Client: The target is the CRISPR system Cms protein Csm2 from Mogibacterium.

Target sequence: MARLNNLNFADEANKVIKSMIRLDKKGNPSIKLTTSKIRNMLTLTNNLYNSLIKIKGDTLPEEIISNIQYLKMKFAYEAGREKTVREFIEKAKLMNSIEEVGNNKAQALIFCKYMEALVAYHRFHGGKDK

Starting minibinder sequence: SSEEEDAGLSPEERRERRRERREEALENYQSAPQGIVALRRLLRQARRDGASRREIRLIKRFIQDVKQDIVDWRAEYEELSQ

Co-folded model of the target and the binder:
């Protein structure tokens, strides 16, 4: 049973972003992570989404599974580059969520929706691009 | 790029931005070894799973890029620390 589903992905994303809120030096809430730091991850996820909506059926062709493996490698790479990005990937359990996709198209779409929800709640809670 | 980002900032804002950059460099420098360990683990798994030579080369390149980032973050921290 996958951790994320169509009923919980948005609430999980909101929970993750709320856990990232810290007090700045003036005591105001802020989020250290900026979306510019995860731009490459967002681009790859968006490209995956655009590929997924063209697929008929419930399973993924091998080309798409290969693209998801590349996305996994890139997420690990981005996590290795900056502490803030690594912490985000860990809190959001993104590596686990990618692995749970397998060949399941619906689960791949849920992962993409989850990423979109993370960005939406990041903005909602005062996160910045720069 | 630092000069472009500082355009339009007051002297106080520039000092705060310099402090933020310094702290970020230190955090990334201290954290990067964990990133390399994780990438090396991914490399070992990829080899066990029979990954293509291209995939193996990509992971190796990522490891080298992060190693270079450590050098760059340390140098930035030292520069910003005077």

Consultant: All the structures and binding effects discussed here are predicted, not measured.

Client: Would ordering N28W give me a better binder than my starting template?

Consultant: No, a worse one is predicted. Binder N28, in helix 2, rests against target E82 and hydrogen-bonds to the K83 backbone. Tryptophan instead meets target E78 and R81, and the binder shifts, losing its salt bridges to target K25 and K37. The ring seems too bulky for asparagine's place.

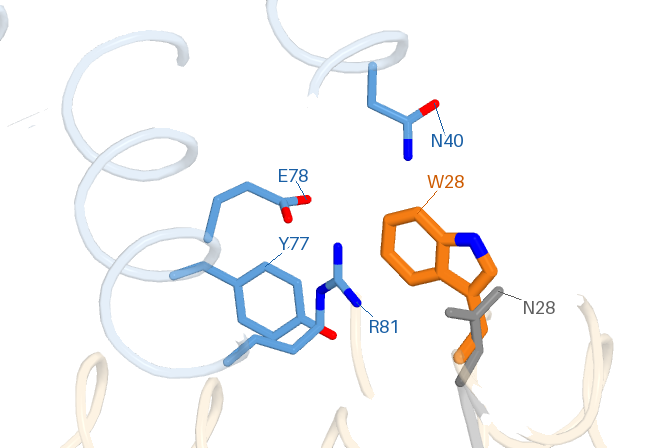
N28W near target N40, Y77, E78 and R81, with the old binder laid onto the new pose, the old side chain gray, the new one orange and target residues blue. Each close-up shows one of several predicted models, with close polar atoms joined by dashes; only those that persist from model to model count as bonds in the text.

Client: If we introduce S31Y, should we expect the binder to improve?

Consultant: No, expect a decline. This helix 2 serine touches target K83 and hydrogen-bonds to R86. Tyrosine keeps both and spreads across target A79 to E82, but binder Q34 loses its hydrogen bond to target R86, and binder L39 and L42 leave target A76 and M73. Fitting the ring may cost more than it gains.

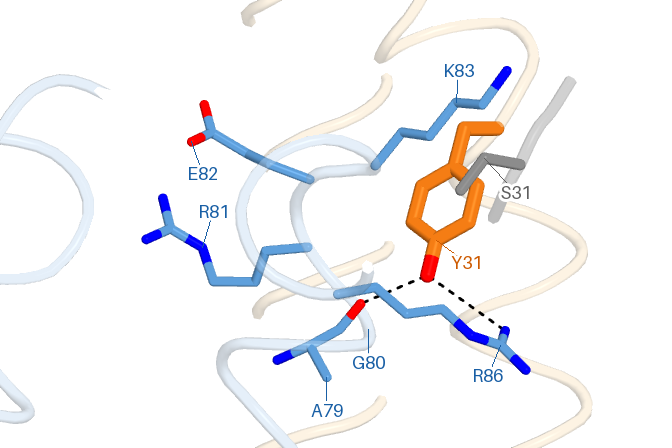
S31Y beside target A79 through K83 and R86.

Client: True or false: with Q34E/F62Y/V66Q/D69Q, predicted binding falls below the template's.

Consultant: True, it is predicted to bind less well. Binder E34 forms a salt bridge with target R86, binder Y62 adds contact with target K74, and binder Q66 hydrogen-bonds to the target's G80 backbone. However, D69Q gives up the salt bridge to target R81. That loss, or a polar group replacing valine, could be responsible, but neither is isolated.

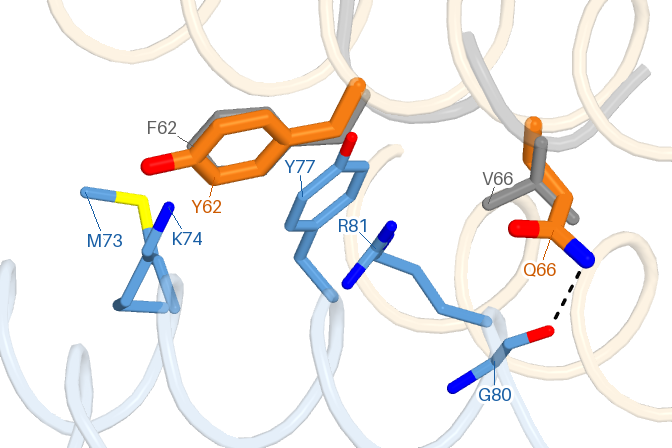
F62Y/V66Q with target M73, K74, Y77, G80 and R81.

Client: Would E16D/N28Y/L39F/I59L be worth keeping?

Consultant: No, predicted binding declines sharply, and the binder docks differently. Its D16 retains the salt bridge to target K25, but its Y28 now lies against target K37, R81 and E82. L39F trades target A76 for M73 and Y77, while I59L trades target M73 for Y70. The larger helix 2 rings may force the rearrangement, though I cannot single one out.

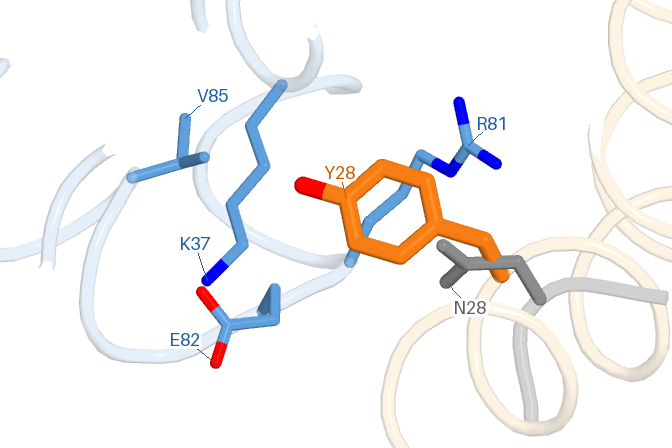
N28Y near target K37, R81, E82 and V85, with the old binder laid onto the new pose.

Client: Would ordering F62M give me a better binder than I have now?

Consultant: Yes, a better one is predicted, and this variant becomes the template. Binder F62, in helix 3, lies against target M73 and Y77. Methionine keeps both and also reaches target K74. Its flexible, nonpolar chain may follow this stretch of target helix more closely.

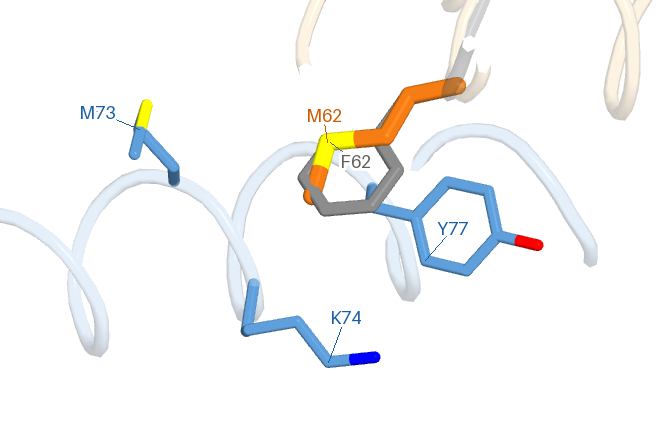
F62M against target M73, K74 and Y77.

Client: If we introduce M62L, should we expect improvement?

Consultant: No, expect a steep decline. Leucine still touches target M73 and Y77 but misses K74, and binder D65 loses its hydrogen bond to target Y77. Being hydrophobic is apparently not enough here: the shorter, branched chain may lack the necessary reach.

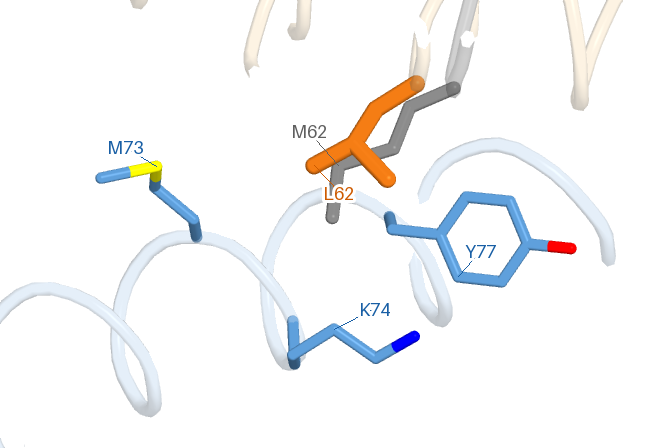
M62L against target M73, K74 and Y77.

Client: True or false: L39Q/M62L/W73Y/R74L weakens predicted binding relative to the template.

Consultant: True, the modelled binding is far weaker. Binder Q39 still touches target A76, binder Y73 preserves the hydrogen bond to the target's R81 backbone, and binder position 74 has no lasting contact either way. Again, the contact with target K74 and the hydrogen bond to target Y77 disappear. M62L could explain the drop, given its effect alone, but that doesn't clear the other substitutions.

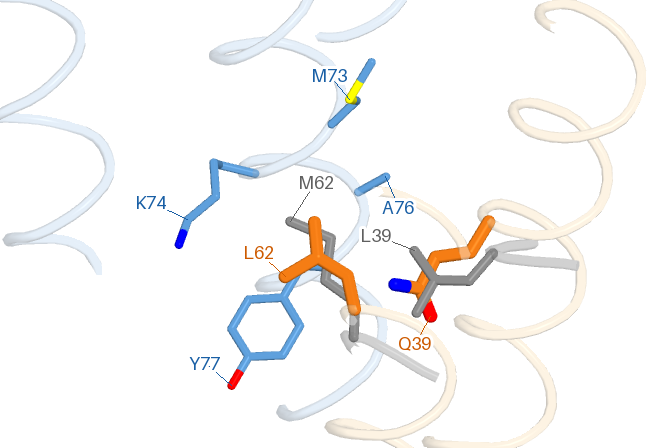
L39Q/M62L with target M73, K74, A76 and Y77.

Client: If V66T were adopted, would it be worth keeping?

Consultant: No, computed binding falls steeply. Binder V66, in helix 3, sits against target Y77 and G80, and with threonine the binder cannot be placed reliably. The side chains are similar in shape, so the likely problem is a hydroxyl replacing a methyl on a surface that offers it no good partner.

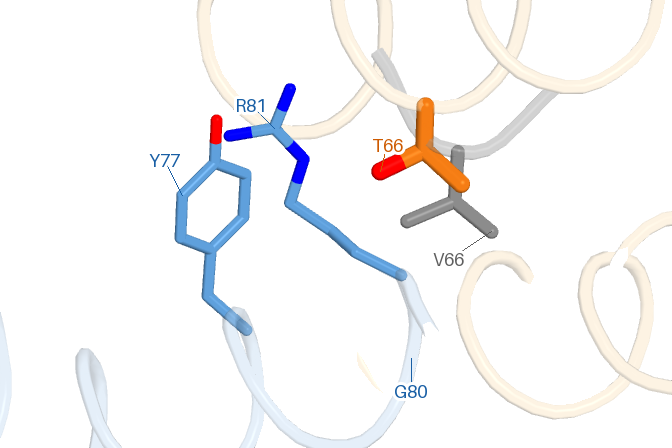
V66T near target Y77, G80 and R81.

Client: Would ordering D65F give me a better binder?

Consultant: No, a much worse one is predicted. Binder D65, in helix 3, both touches and hydrogen-bonds to target Y77. Phenylalanine keeps the contact but cannot make the bond, and it removes a negative charge near target R81. This spot seems to prefer a small polar group.

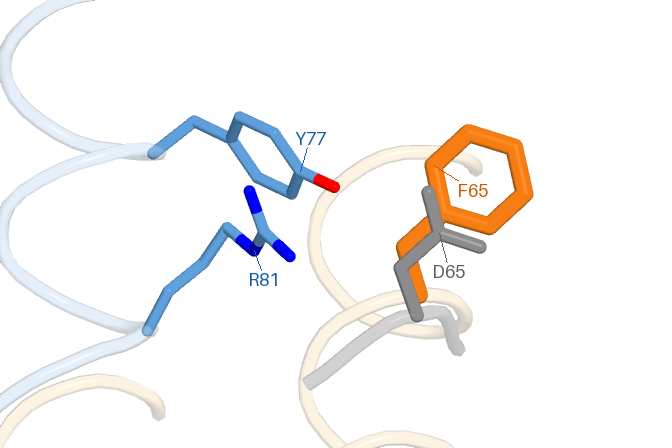
D65F beside target Y77 and R81.

Client: Should we expect N28D to improve the binder?

Consultant: No, expect a large decline, with no dependable binding arrangement. Aspartate matches asparagine's size, but it lacks the amide's hydrogen-bond donor and brings a negative charge beside target E82. Repulsion there, or losing the bond to the target's K83 backbone, could explain it.

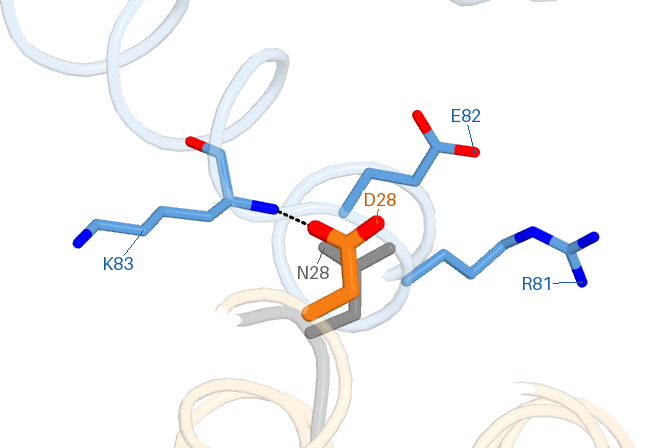
N28D near target R81, E82 and K83.

Client: True or false: with A32I, the binder is no longer expected to bind as well as the template.

Consultant: True, it is expected to bind far less well. Binder A32, in helix 2, only grazes target G80, whereas isoleucine reaches target R81. The contacts don't explain such a drop, although space this close to the target backbone may be tight.

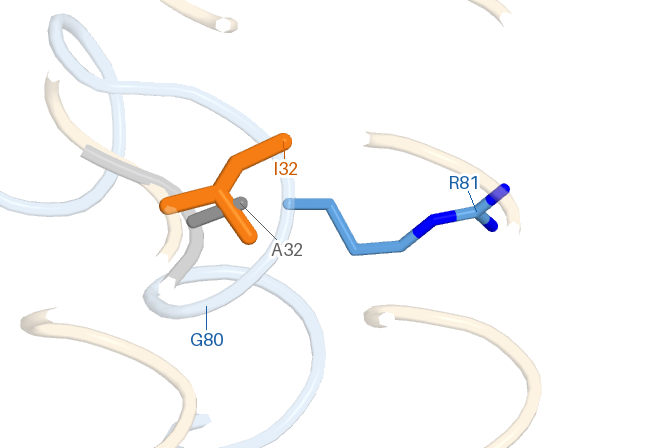
A32I beside target G80 and R81.

Client: Would S31W/D65Y/V66H/D69W be worth adopting?

Consultant: No, predicted binding declines greatly, and no trustworthy pose emerges. The template's small side chains supply hydrogen bonds to target R86 and Y77, close contact at G80 and the salt bridge to R81. Replacing them all with rings probably crowds the interface, but the blame cannot be apportioned.

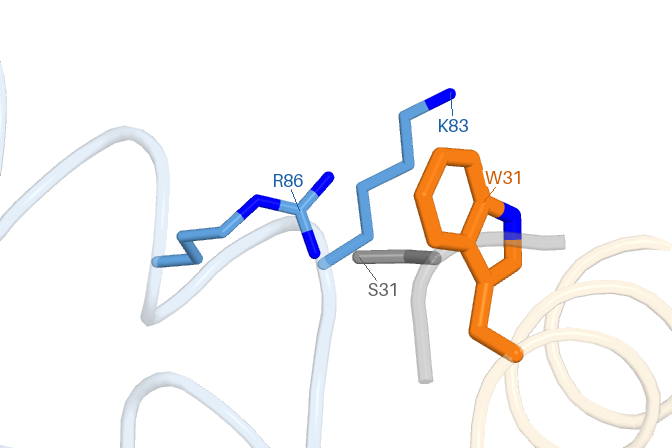
S31W near target K83 and R86.

Client: Would ordering L42K get me a better binder?

Consultant: No, the prediction is a far worse binder whose position is uncertain. In this template, helix 2's L42 only brushes target A76, so lost contact explains little. Lysine may be unwelcome because it puts a positive charge near target K72, or because it disturbs the binder's own packing.

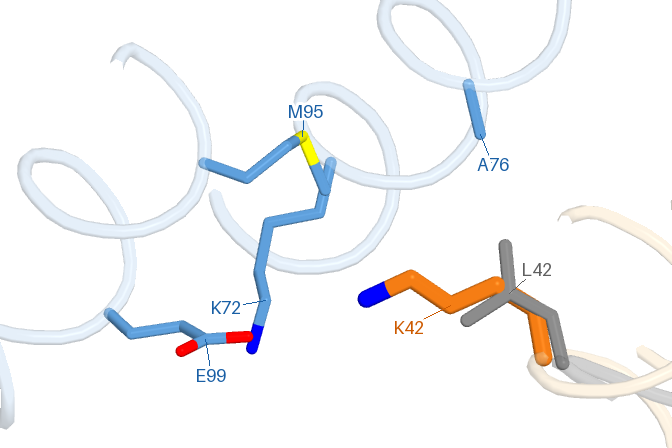
L42K near target K72, A76, M95 and E99.

Client: If we introduce E27Q, should we expect a gain?

Consultant: No, expect a large loss. Binder E27, in helix 2, forms a salt bridge with K32 in a target loop. Glutamine is about the same size but neutral, and it merely skims target K32 and K83. That suggests the charge is what matters.

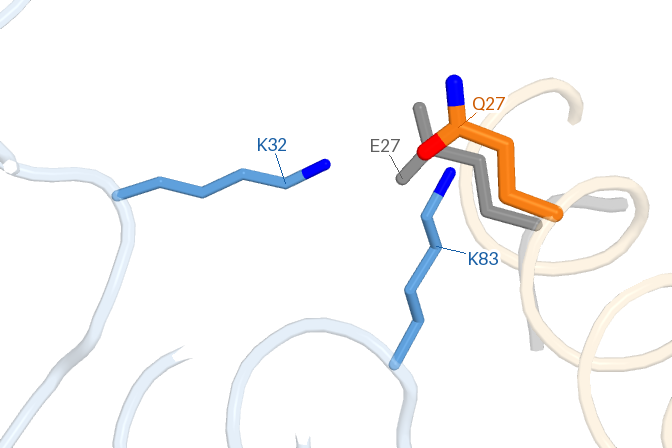
E27Q with target K32 and K83.

Client: True or false: Q34K/A38G/M62F/I70R leaves predicted binding weaker than the template's.

Consultant: False; it is predicted to bind better, and this variant becomes the template. The restored binder F62 now reaches target K74 as well as M73 and Y77. Binder L42 leans on target K72, binder Q45 hydrogen-bonds to that same lysine, and binder E55 meets target M73.

Against that, Q34K replaces a hydrogen bond to target R86 with contact between like charges, and binder D65 loses its hydrogen bond to target Y77. Binder positions 38 and 70 have no persistent target contact before or after. A closer fit around target K72 and M73 may outweigh the losses, but no single substitution can take the credit.

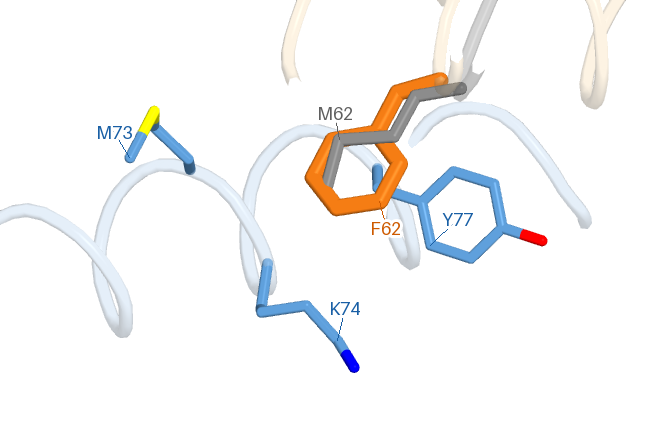
M62F against target M73, K74 and Y77.

Client: If E55M/V66T/D69E/R70F were adopted, would it be worth keeping?

Consultant: No, predicted binding drops sharply, leaving no reliable pose. These helix 3 substitutions alter the residues that touch target M73, cover Y77 and G80, and pair with R81, while binder R70 has no regular partner. V66T alone has a similar effect on the earlier template, making it the leading suspect, though the others may contribute.

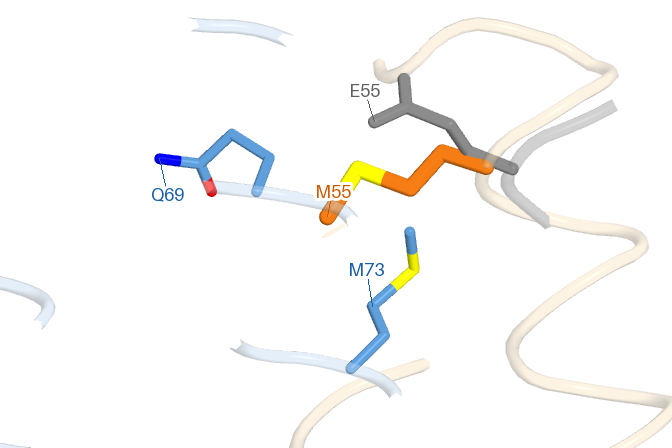
E55M near target Q69 and M73, with the variant laid onto the earlier design's pose.

Client: Which design is best overall?

Consultant: The current template, which has a confidently modelled interface and is predicted to bind far better than the start. It carries Q34K/A38G/I70R, with position 62 back at phenylalanine.

Final sequence: SSEEEDAGLSPEERRERRRERREEALENYQSAPKGIVGLRRLLRQARRDGASRREIRLIKRFIQDVKQDRVDWRAEYEELSQ

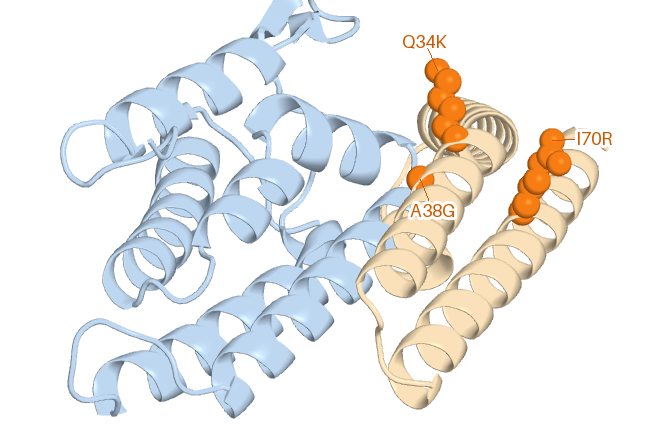
The final complex, with the target pale blue, the binder pale orange and the Q34K/A38G/I70R side chains as orange spheres.

Client: What does this target want from a binder?

Consultant: The predictions favor nonpolar cover for the target helix from Y70 to G80, supplied by binder L39, L42, L58, I59, F62 and V66. Position 62 does best with methionine or phenylalanine reaching target K74, and position 66 with a compact, nonpolar side chain.

Around that patch, they favor acidic binder residues: E16, E24, E27 and D69 pair with target K25, K37, K32 and R81, respectively, with the clearest evidence for E27. Small, neutral hydrogen-bonding residues suit binder positions 28 and 31, alanine suits 32, and aspartate suits 65, although its hydrogen bond appears dispensable. Binder Q45 and W73 add hydrogen bonds to target K72 and the R81 backbone, while binder K34, G38 and R70 are supported only as a group.

The predictions argue against bulk at binder positions 28, 31, 32 and 65, an acid at 28, a neutral amide at 27, lysine at 42, leucine at 62 and polarity at 66.